Designing a minibinder against a cyanobacterial DUF4177 protein

The target, a DUF4177 domain-containing protein from Cyanophyceae, possibly one domain of it: MHNSIQQNVVESKQRKFQFMNVRYQLVSRGITGEISTLYVNGQQVKNFPTIDAFYNAMGQQGWEIRPLGMEQEGVYTYFVVMQREV

The starting binder, 91 residues long: MVLHGAQIKPNKDKPKPFDKEKVLKVYEKIKKEIEEVAKKNGISIDMSLDLSLEPGDPYVTVMLFASKPNKDLEKLFDKLVDELKKIVKGN

This is the structural model for those sequences.
């Protein structure tokens, strides 16, 4: 049907997201997700003891991992894109 | 967007949970300082405090999201973390 003229055309509102790039390295001894380094948008974030604590804190603020947004860059190194709808 | 964040837990050898009211007082004091710096510099911020006194897993989590980096905000957030460590981990 090509008749776009009878217009109750509803313009869809574009969904908008904030994004954060997360890069972290876990301690090589590998227990309980202990963080060696954590960077968010290129800035170091200190004082999270485990990656679980970080993820839980981010989740409480509405952040989630973007679909297909996690990549293991090495045995203990991860890159994660997180998103939150605005 | 810039994240400043921390989770602070008591030392393993300290048997008691921390003083919730001292945590809240320090948080509100420094939050006001952070809000003033953010307003002065045209920076949008969102701050949160989450705490638990559960005997098995007590903690304080603080987060500051800022629309752009600022060294004074960074220093104030570090001050907040240091003060909270004194309360949660002991003097």
């Amino acid at each position: 049907m090509h008749n776009s003229i009878q217009q109750n055309v509803v313009e869809s509102k574009q969904r908008k997201f904030q994004f954060m790039n997360v890069r972290y390295q876990l301690v090589s001894r590998g227990i309980t997700g202990e963080i060696s380094t954590l960077y968010v948008n290129g800035q170091q974030v200190k004082n999270f003891p485990t990656i679980d604590a970080f993820y839980n804190a981010m989740g409480q603020q509405g952040w989630e991992i973007r679909p297909l947004g996690m990549e293991q860059e090495g045995v203990y190194t991860y890159f994660v894109v997180m998103q939150r709808e605005v | 967007m810039v994240l400043h964040g921390a989770q602070i837990k008591p030392n393993k050898d300290k048997p008691k949970p921390f003083d919730k009211e001292k945590v809240l007082k320090v948080y509100e004091k420094i939050k006001k300082e952070i809000e003033e710096v953010a307003k002065k510099n045209g920076i949008s911020i969102d701050m949160s405090l989450d705490l638990s006194l559960e005997p098995g897993d007590p903690y304080v989590t603080v987060m500051l999201f800022a629309s752009k980096p600022n060294k004074d905000l960074e220093k104030l957030f570090d001050k907040l973390v240091d003060e909270l460590k004194k309360i949660v981990k002991g003097n």

The site on the target spans helical residues Ala53, Phe54, Ala57, Met58, Gln60 and Gln61, strand residues Phe19, Met20, Val40 and Arg84, and loop residues Asn41, Gln43, Val45, Asn47, Phe48, Pro49 and Trp63. The binder meets it mainly with three strands, helped by its N-terminal Met1 and by Lys85 on its second helix.

All structures and binding outcomes here come from computational prediction, and none has been measured. Each design is compared with its parent, the best design up to that point, and every change is made in the binder.

1. Q: What is the predicted effect of P15K on binding to the target? A: Binding is essentially unaltered. Position 15 lies in a binder loop, where neither proline nor lysine keeps a steady contact with the target. Elsewhere, binder Asp46 forms a salt bridge with target Arg84, with no evident benefit. The starting design remains the parent.

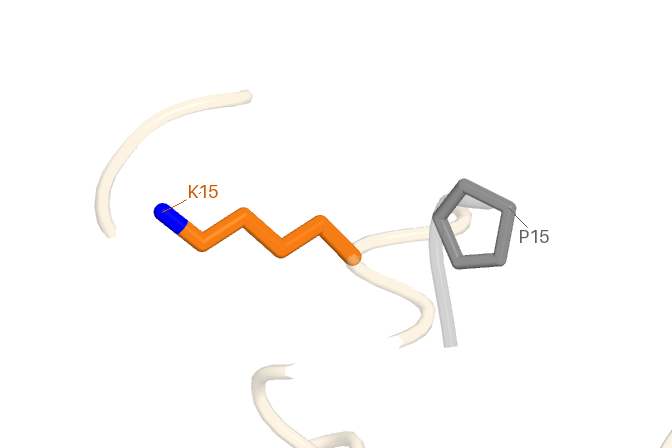
P15K, with no target residue near enough to draw; close-ups show the old side chain in gray, the new in orange and target residues in blue. Only one of the repeated predictions is pictured each time, with dashes for its possible hydrogen bonds; a bond that most other predictions lack is treated as absent in the text.

2. Q: Does F65L compromise predicted binding relative to the parent? A: No, it roughly matches it. On the binder's third strand, Phe65 rests against target Met20, Met58, Gln61 and Trp63, whereas the smaller leucine only grazes Met20, Trp63 and Arg84. Binder Lys85 also loses its hydrogen bond to target Asn47. These losses may be offset by binder Met1 reaching target Gln18 and binder Asp46 pairing with target Arg84. Phe65 stays.

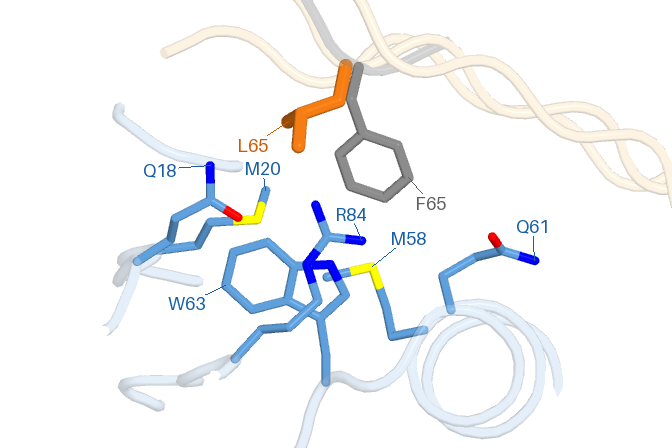
F65L with target Gln18, Met20, Met58, Gln61, Trp63 and Arg84.

3. Q: Would A6F be expected to strengthen the binder's grip? A: No, the predicted grip is far weaker. Ala6, on the first strand, sits against target Asn47. With phenylalanine there, the binder has no reliable placement on the target. A plausible reading is that the ring is too bulky for a strand lying this close. Ala6 stays.

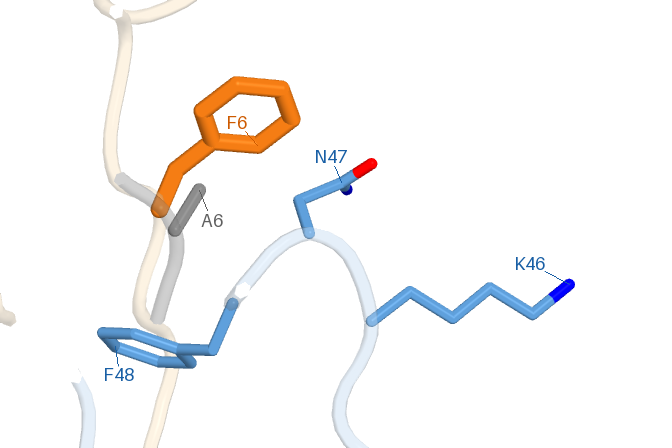
A6F with target Lys46, Asn47 and Phe48.

4. Q: Does M63W retain, exceed or fall short of the parent's predicted binding? A: It falls far short. Binder Met63, on the third strand, lies against Ala57 and Met58 of the target helix. The tryptophan design yields no dependable complex, perhaps because a broad, rigid ring cannot fit where a flexible chain does. The change is dropped.

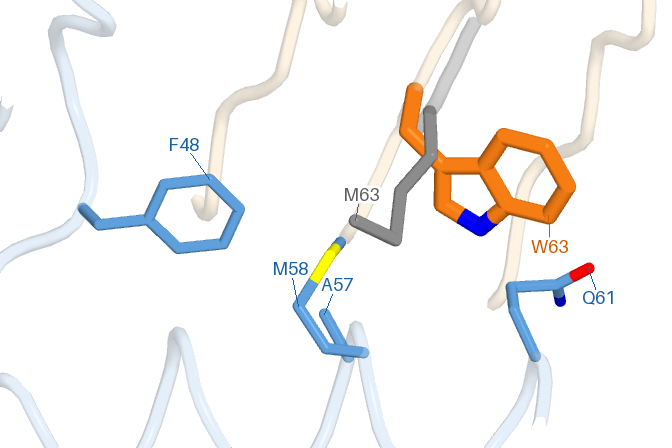
M63W with target Phe48, Ala57, Met58 and Gln61.

5. Q: What does Q7L do to predicted binding? A: It reduces it. Binder Gln7, on the first strand, makes a backbone-to-backbone hydrogen bond with target Asn47 and leans on target Phe48. Leucine keeps both and adds target Pro49, while the salt bridge from binder Asp46 to target Arg84 appears again. These contacts do not explain the decline. Gln7 stays.

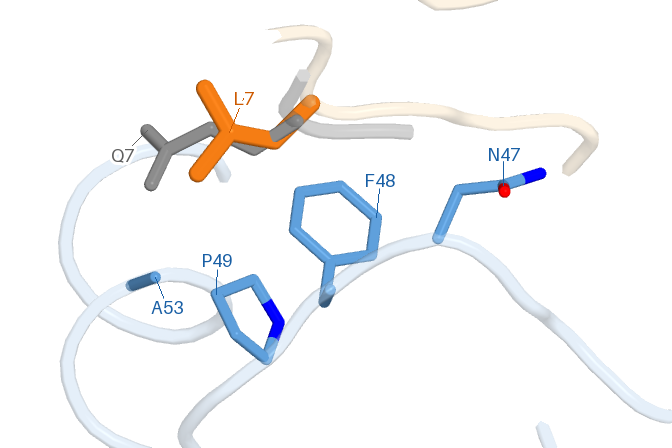
Q7L with target Asn47, Phe48, Pro49 and Ala53.

6. Q: Is D46E predicted to compromise binding? A: No, it is an improvement. In the parent, Asp46 on the second strand only brushes target Arg84, whereas Glu46 forms a salt bridge with it. Binder Thr61 also settles against target Phe48. Aspartate makes the same bridge in some earlier designs without a gain, so glutamate's extra methylene may help by letting the charges meet more comfortably. This design becomes the parent.

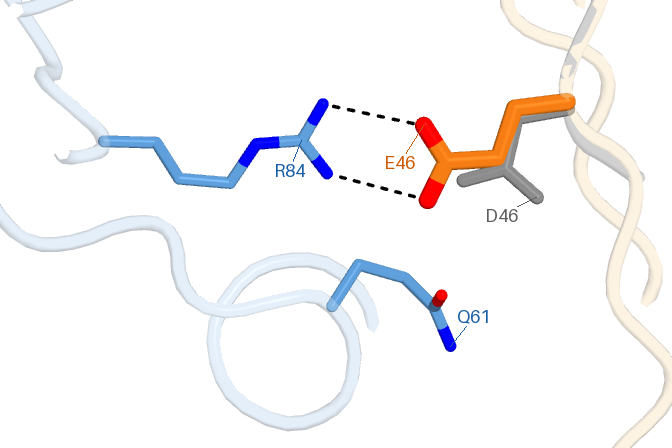
D46E with target Gln61 and Arg84.

7. Q: Would G5S tighten the modelled hold on the target? A: No, it weakens it greatly. Gly5, on the first strand, lightly touches target Val45, Asn47 and Phe48. Even with a side chain as small as serine's, the complex can no longer be placed with confidence. The position may lack room for a side chain, or need a backbone shape that glycine adopts most easily. Gly5 stays.

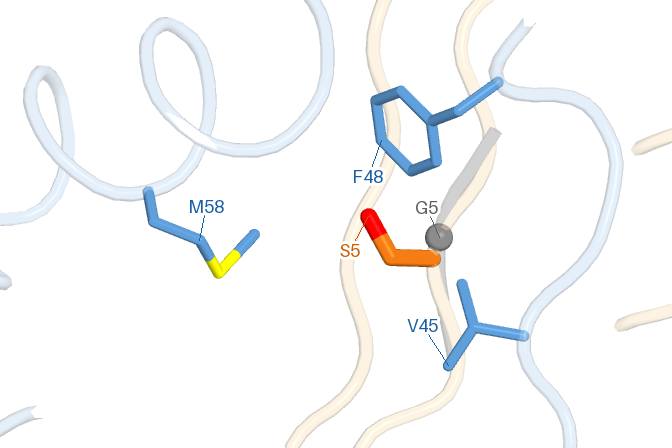
G5S with target Val45, Phe48 and Met58.

8. Q: How does S48H stand against the parent in predicted binding? A: It exceeds it. Binder Ser48, on the second strand, hydrogen-bonds to target Gln61. Histidine keeps a hydrogen bond and also packs against that glutamine, which probably accounts for the gain: its ring offers both polar atoms and a flat surface. Nearby, binder Met63 gains contact with target Gln61 as binder Phe65 loses it. His48 is carried forward.

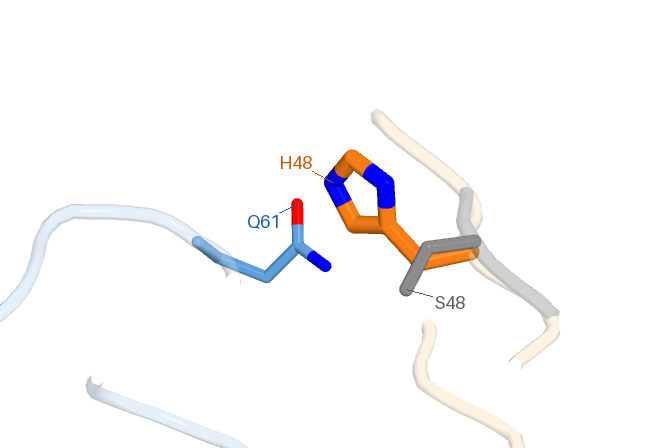
S48H with target Gln61.

9. Q: What is the computed binding consequence of M1L? A: Binding is about the same. In the parent, Met1 nestles against target Met20 and Trp63, and its backbone hydrogen-bonds to target Asn41. Leucine reproduces all of this, as suits a hydrophobic residue of similar size. With nothing gained, Met1 stays.

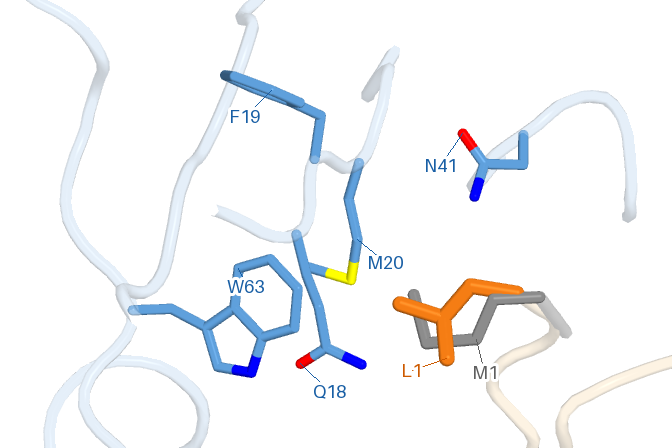
M1L with target Gln18, Phe19, Met20, Asn41 and Trp63.

10. Q: Does G5Y impair predicted binding relative to the parent? A: Yes, severely. Glycine's light contacts with target Val45, Asn47 and Phe48 give way to a model with no trustworthy binding position. Since small serine and large tyrosine fare alike, the likely problem is having a side chain here at all. The parent is unchanged.

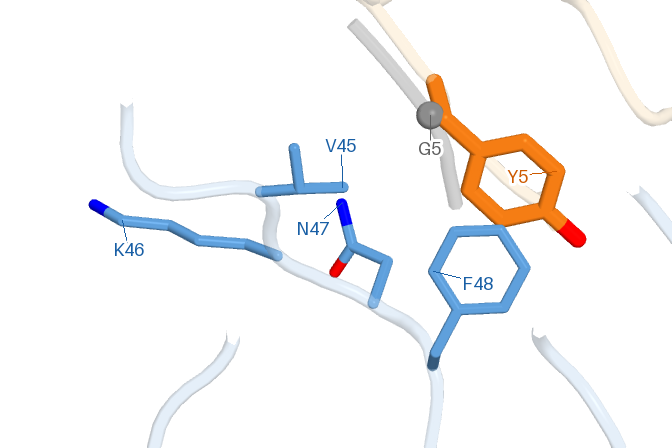
G5Y with target Val45, Lys46, Asn47 and Phe48.

11. Q: Would M63L strengthen the predicted grip? A: Yes, it does. Binder Met63 now contacts target Ala57, Met58 and Gln61. Leucine keeps Met58 and Gln61 but gives up Ala57, and binder Thr61 loses its contact with target Phe48. The gain therefore does not come from added contacts. Taken with the tryptophan result, it suggests that a compact hydrophobic side chain fits best against this helix. Leu63 joins the parent.

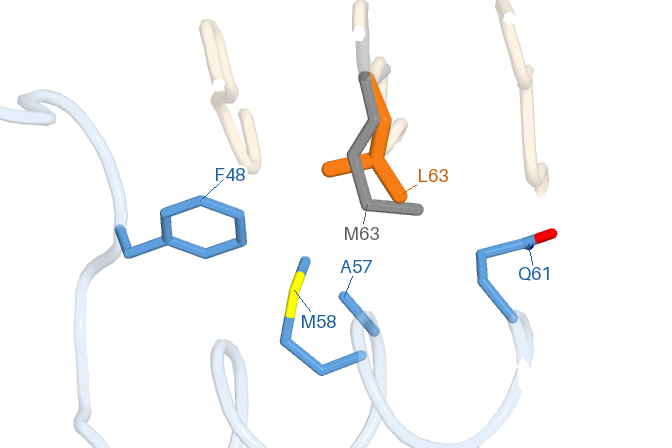
M63L with target Phe48, Ala57, Met58 and Gln61.

12. Q: Is K9Y expected to match, surpass or trail the parent in binding? A: It trails it. Lys9, in a binder loop, only skims target Pro49, while tyrosine packs against it. Aromatic rings often pair well with proline, so the contacts leave this result unexplained. As with Q7L, adding hydrophobic contact at Pro49 brings no reward. Lys9 stays.

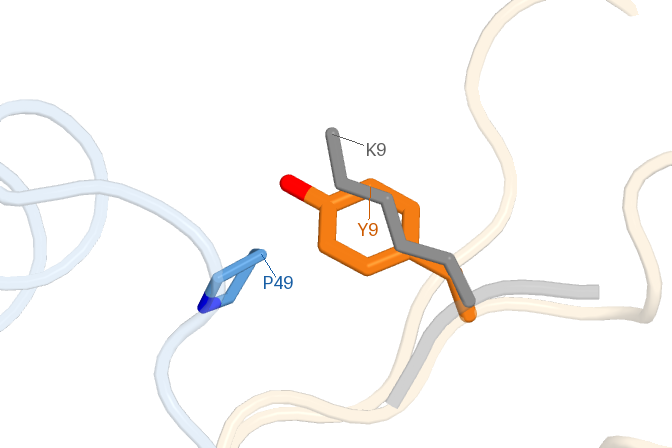
K9Y with target Pro49.

13. Q: What effect is P15K predicted to have in the current parent? A: Binding is again about level. Even with Glu46, His48 and Leu63 in place, this binder loop position makes no lasting target contact as either proline or lysine, which fits its indifference to the change. Pro15 stays.

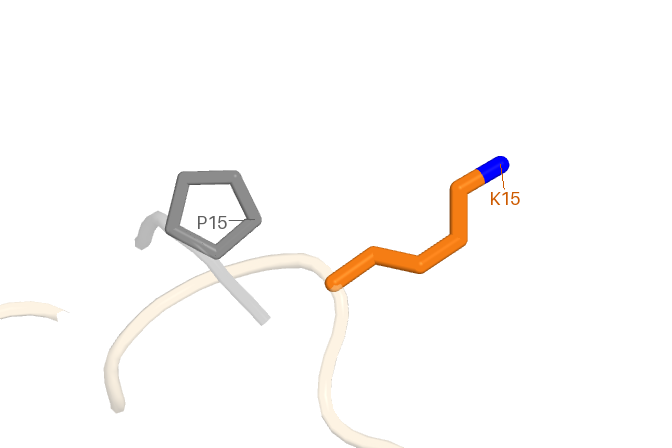
P15K, with the old binder laid onto the new pose and no target residue near enough to draw.

14. Q: Do V2A and L24E together compromise predicted binding? A: No, the pair is an improvement. Position 2, on the first strand, makes only glancing contact with target Gln43 as either valine or alanine. Position 24, on the first helix, has no steady target contact as leucine or glutamate. The contacts offer no explanation, and neither change can be credited alone. Both are carried forward.

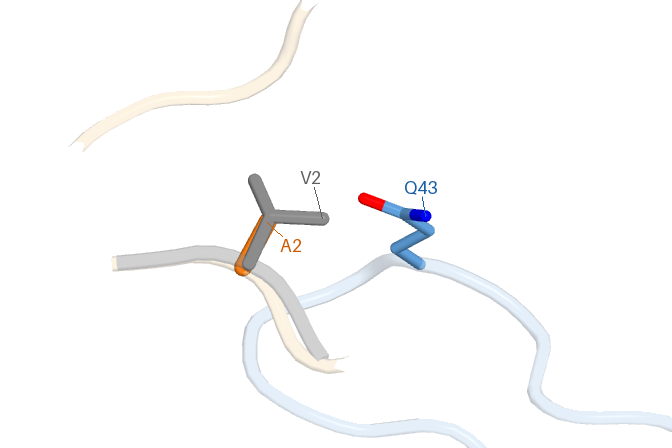
V2A with target Gln43.

15. Q: Would A2M with G5P give a stronger modelled grip? A: No, a far weaker one. In the parent, Ala2 brushes target Gln43 and Gly5 brushes target Val45, Asn47 and Phe48; with both changed, no convincing complex emerges. G5P is the likelier cause, given the other results at position 5 and proline's tendency to disrupt strands, but A2M is not tested separately. Both are dropped.

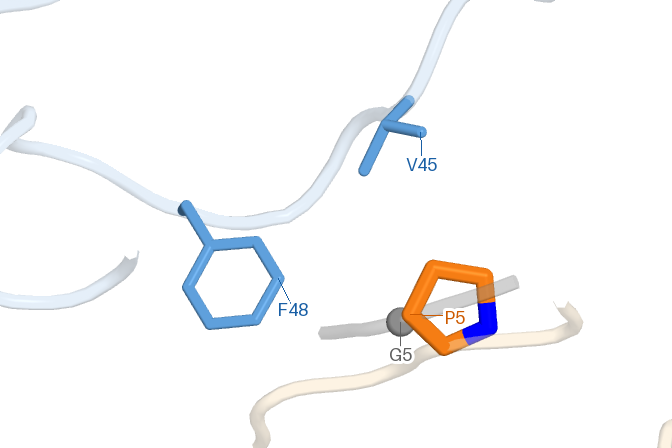
G5P with target Val45 and Phe48.

16. Q: Does E46R retain, exceed or fall short of the parent's computed binding? A: It falls far short. The salt bridge from binder Glu46 to target Arg84 is replaced by positive charges lying close together. Binder Phe65 regains contact with target Gln61, but that presumably cannot make up for trading attraction for repulsion. Glu46 stays.

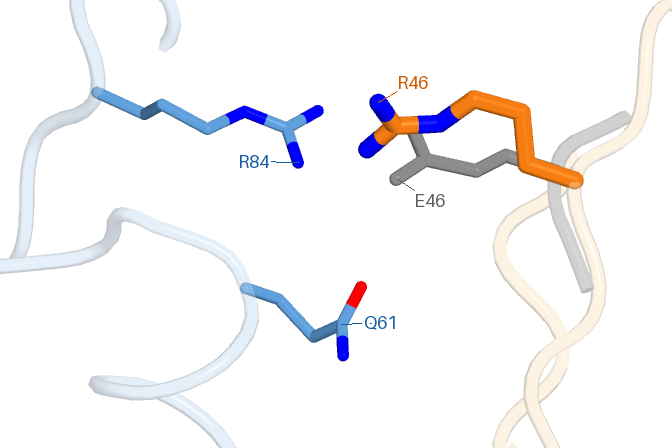
E46R with target Gln61 and Arg84.

The best design overall is design 14, which carries V2A, L24E, D46E, S48H and M63L. It is predicted to bind far better than the starting binder, and its interface is modelled with confidence.

Its sequence: MALHGAQIKPNKDKPKPFDKEKVEKVYEKIKKEIEEVAKKNGISIEMHLDLSLEPGDPYVTVLLFASKPNKDLEKLFDKLVDELKKIVKGN

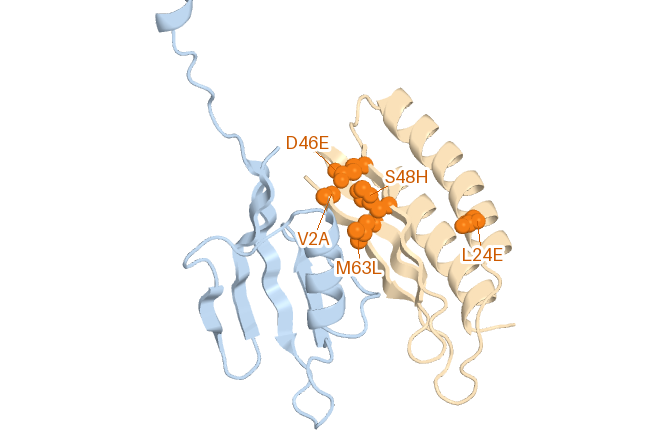
The whole final complex, with the target in pale blue, the binder in pale orange and side chains that differ from the start as orange spheres.

What does this target want from a binder? The predictions favor a first strand that lies close against it, with glycine at position 5 and a small residue, alanine, at position 6 beside target Asn47. Binder Gln7 bonds to the backbone of target Asn47 and rests on target Phe48 and Pro49. Further hydrogen bonds run from binder His4 to target Gln43, from binder Lys85 to target Asn47, and from the backbone of binder Met1 to target Asn41, although no design tests changes at positions 4 or 85.

For the target's hydrophobic surface, the predictions favor moderately sized nonpolar side chains: methionine or leucine at binder position 1 against Met20 and Trp63, and leucine at position 63 against Met58 and Gln61. Binder Leu3, never varied, covers target Val40, Phe54 and Met58. Binder Phe65 covers target Met58 and Trp63, though leucine does about as well in the starting binder. On the polar side, the preferred partners are glutamate at position 46 for target Arg84 and histidine at position 48 for target Gln61.

The predictions argue most strongly against replacing Gly5, putting bulky aromatics at positions 6 or 63, and facing target Arg84 with a positive charge. They also disfavor leucine at position 7 and tyrosine at position 9, even though both add contact with target Pro49.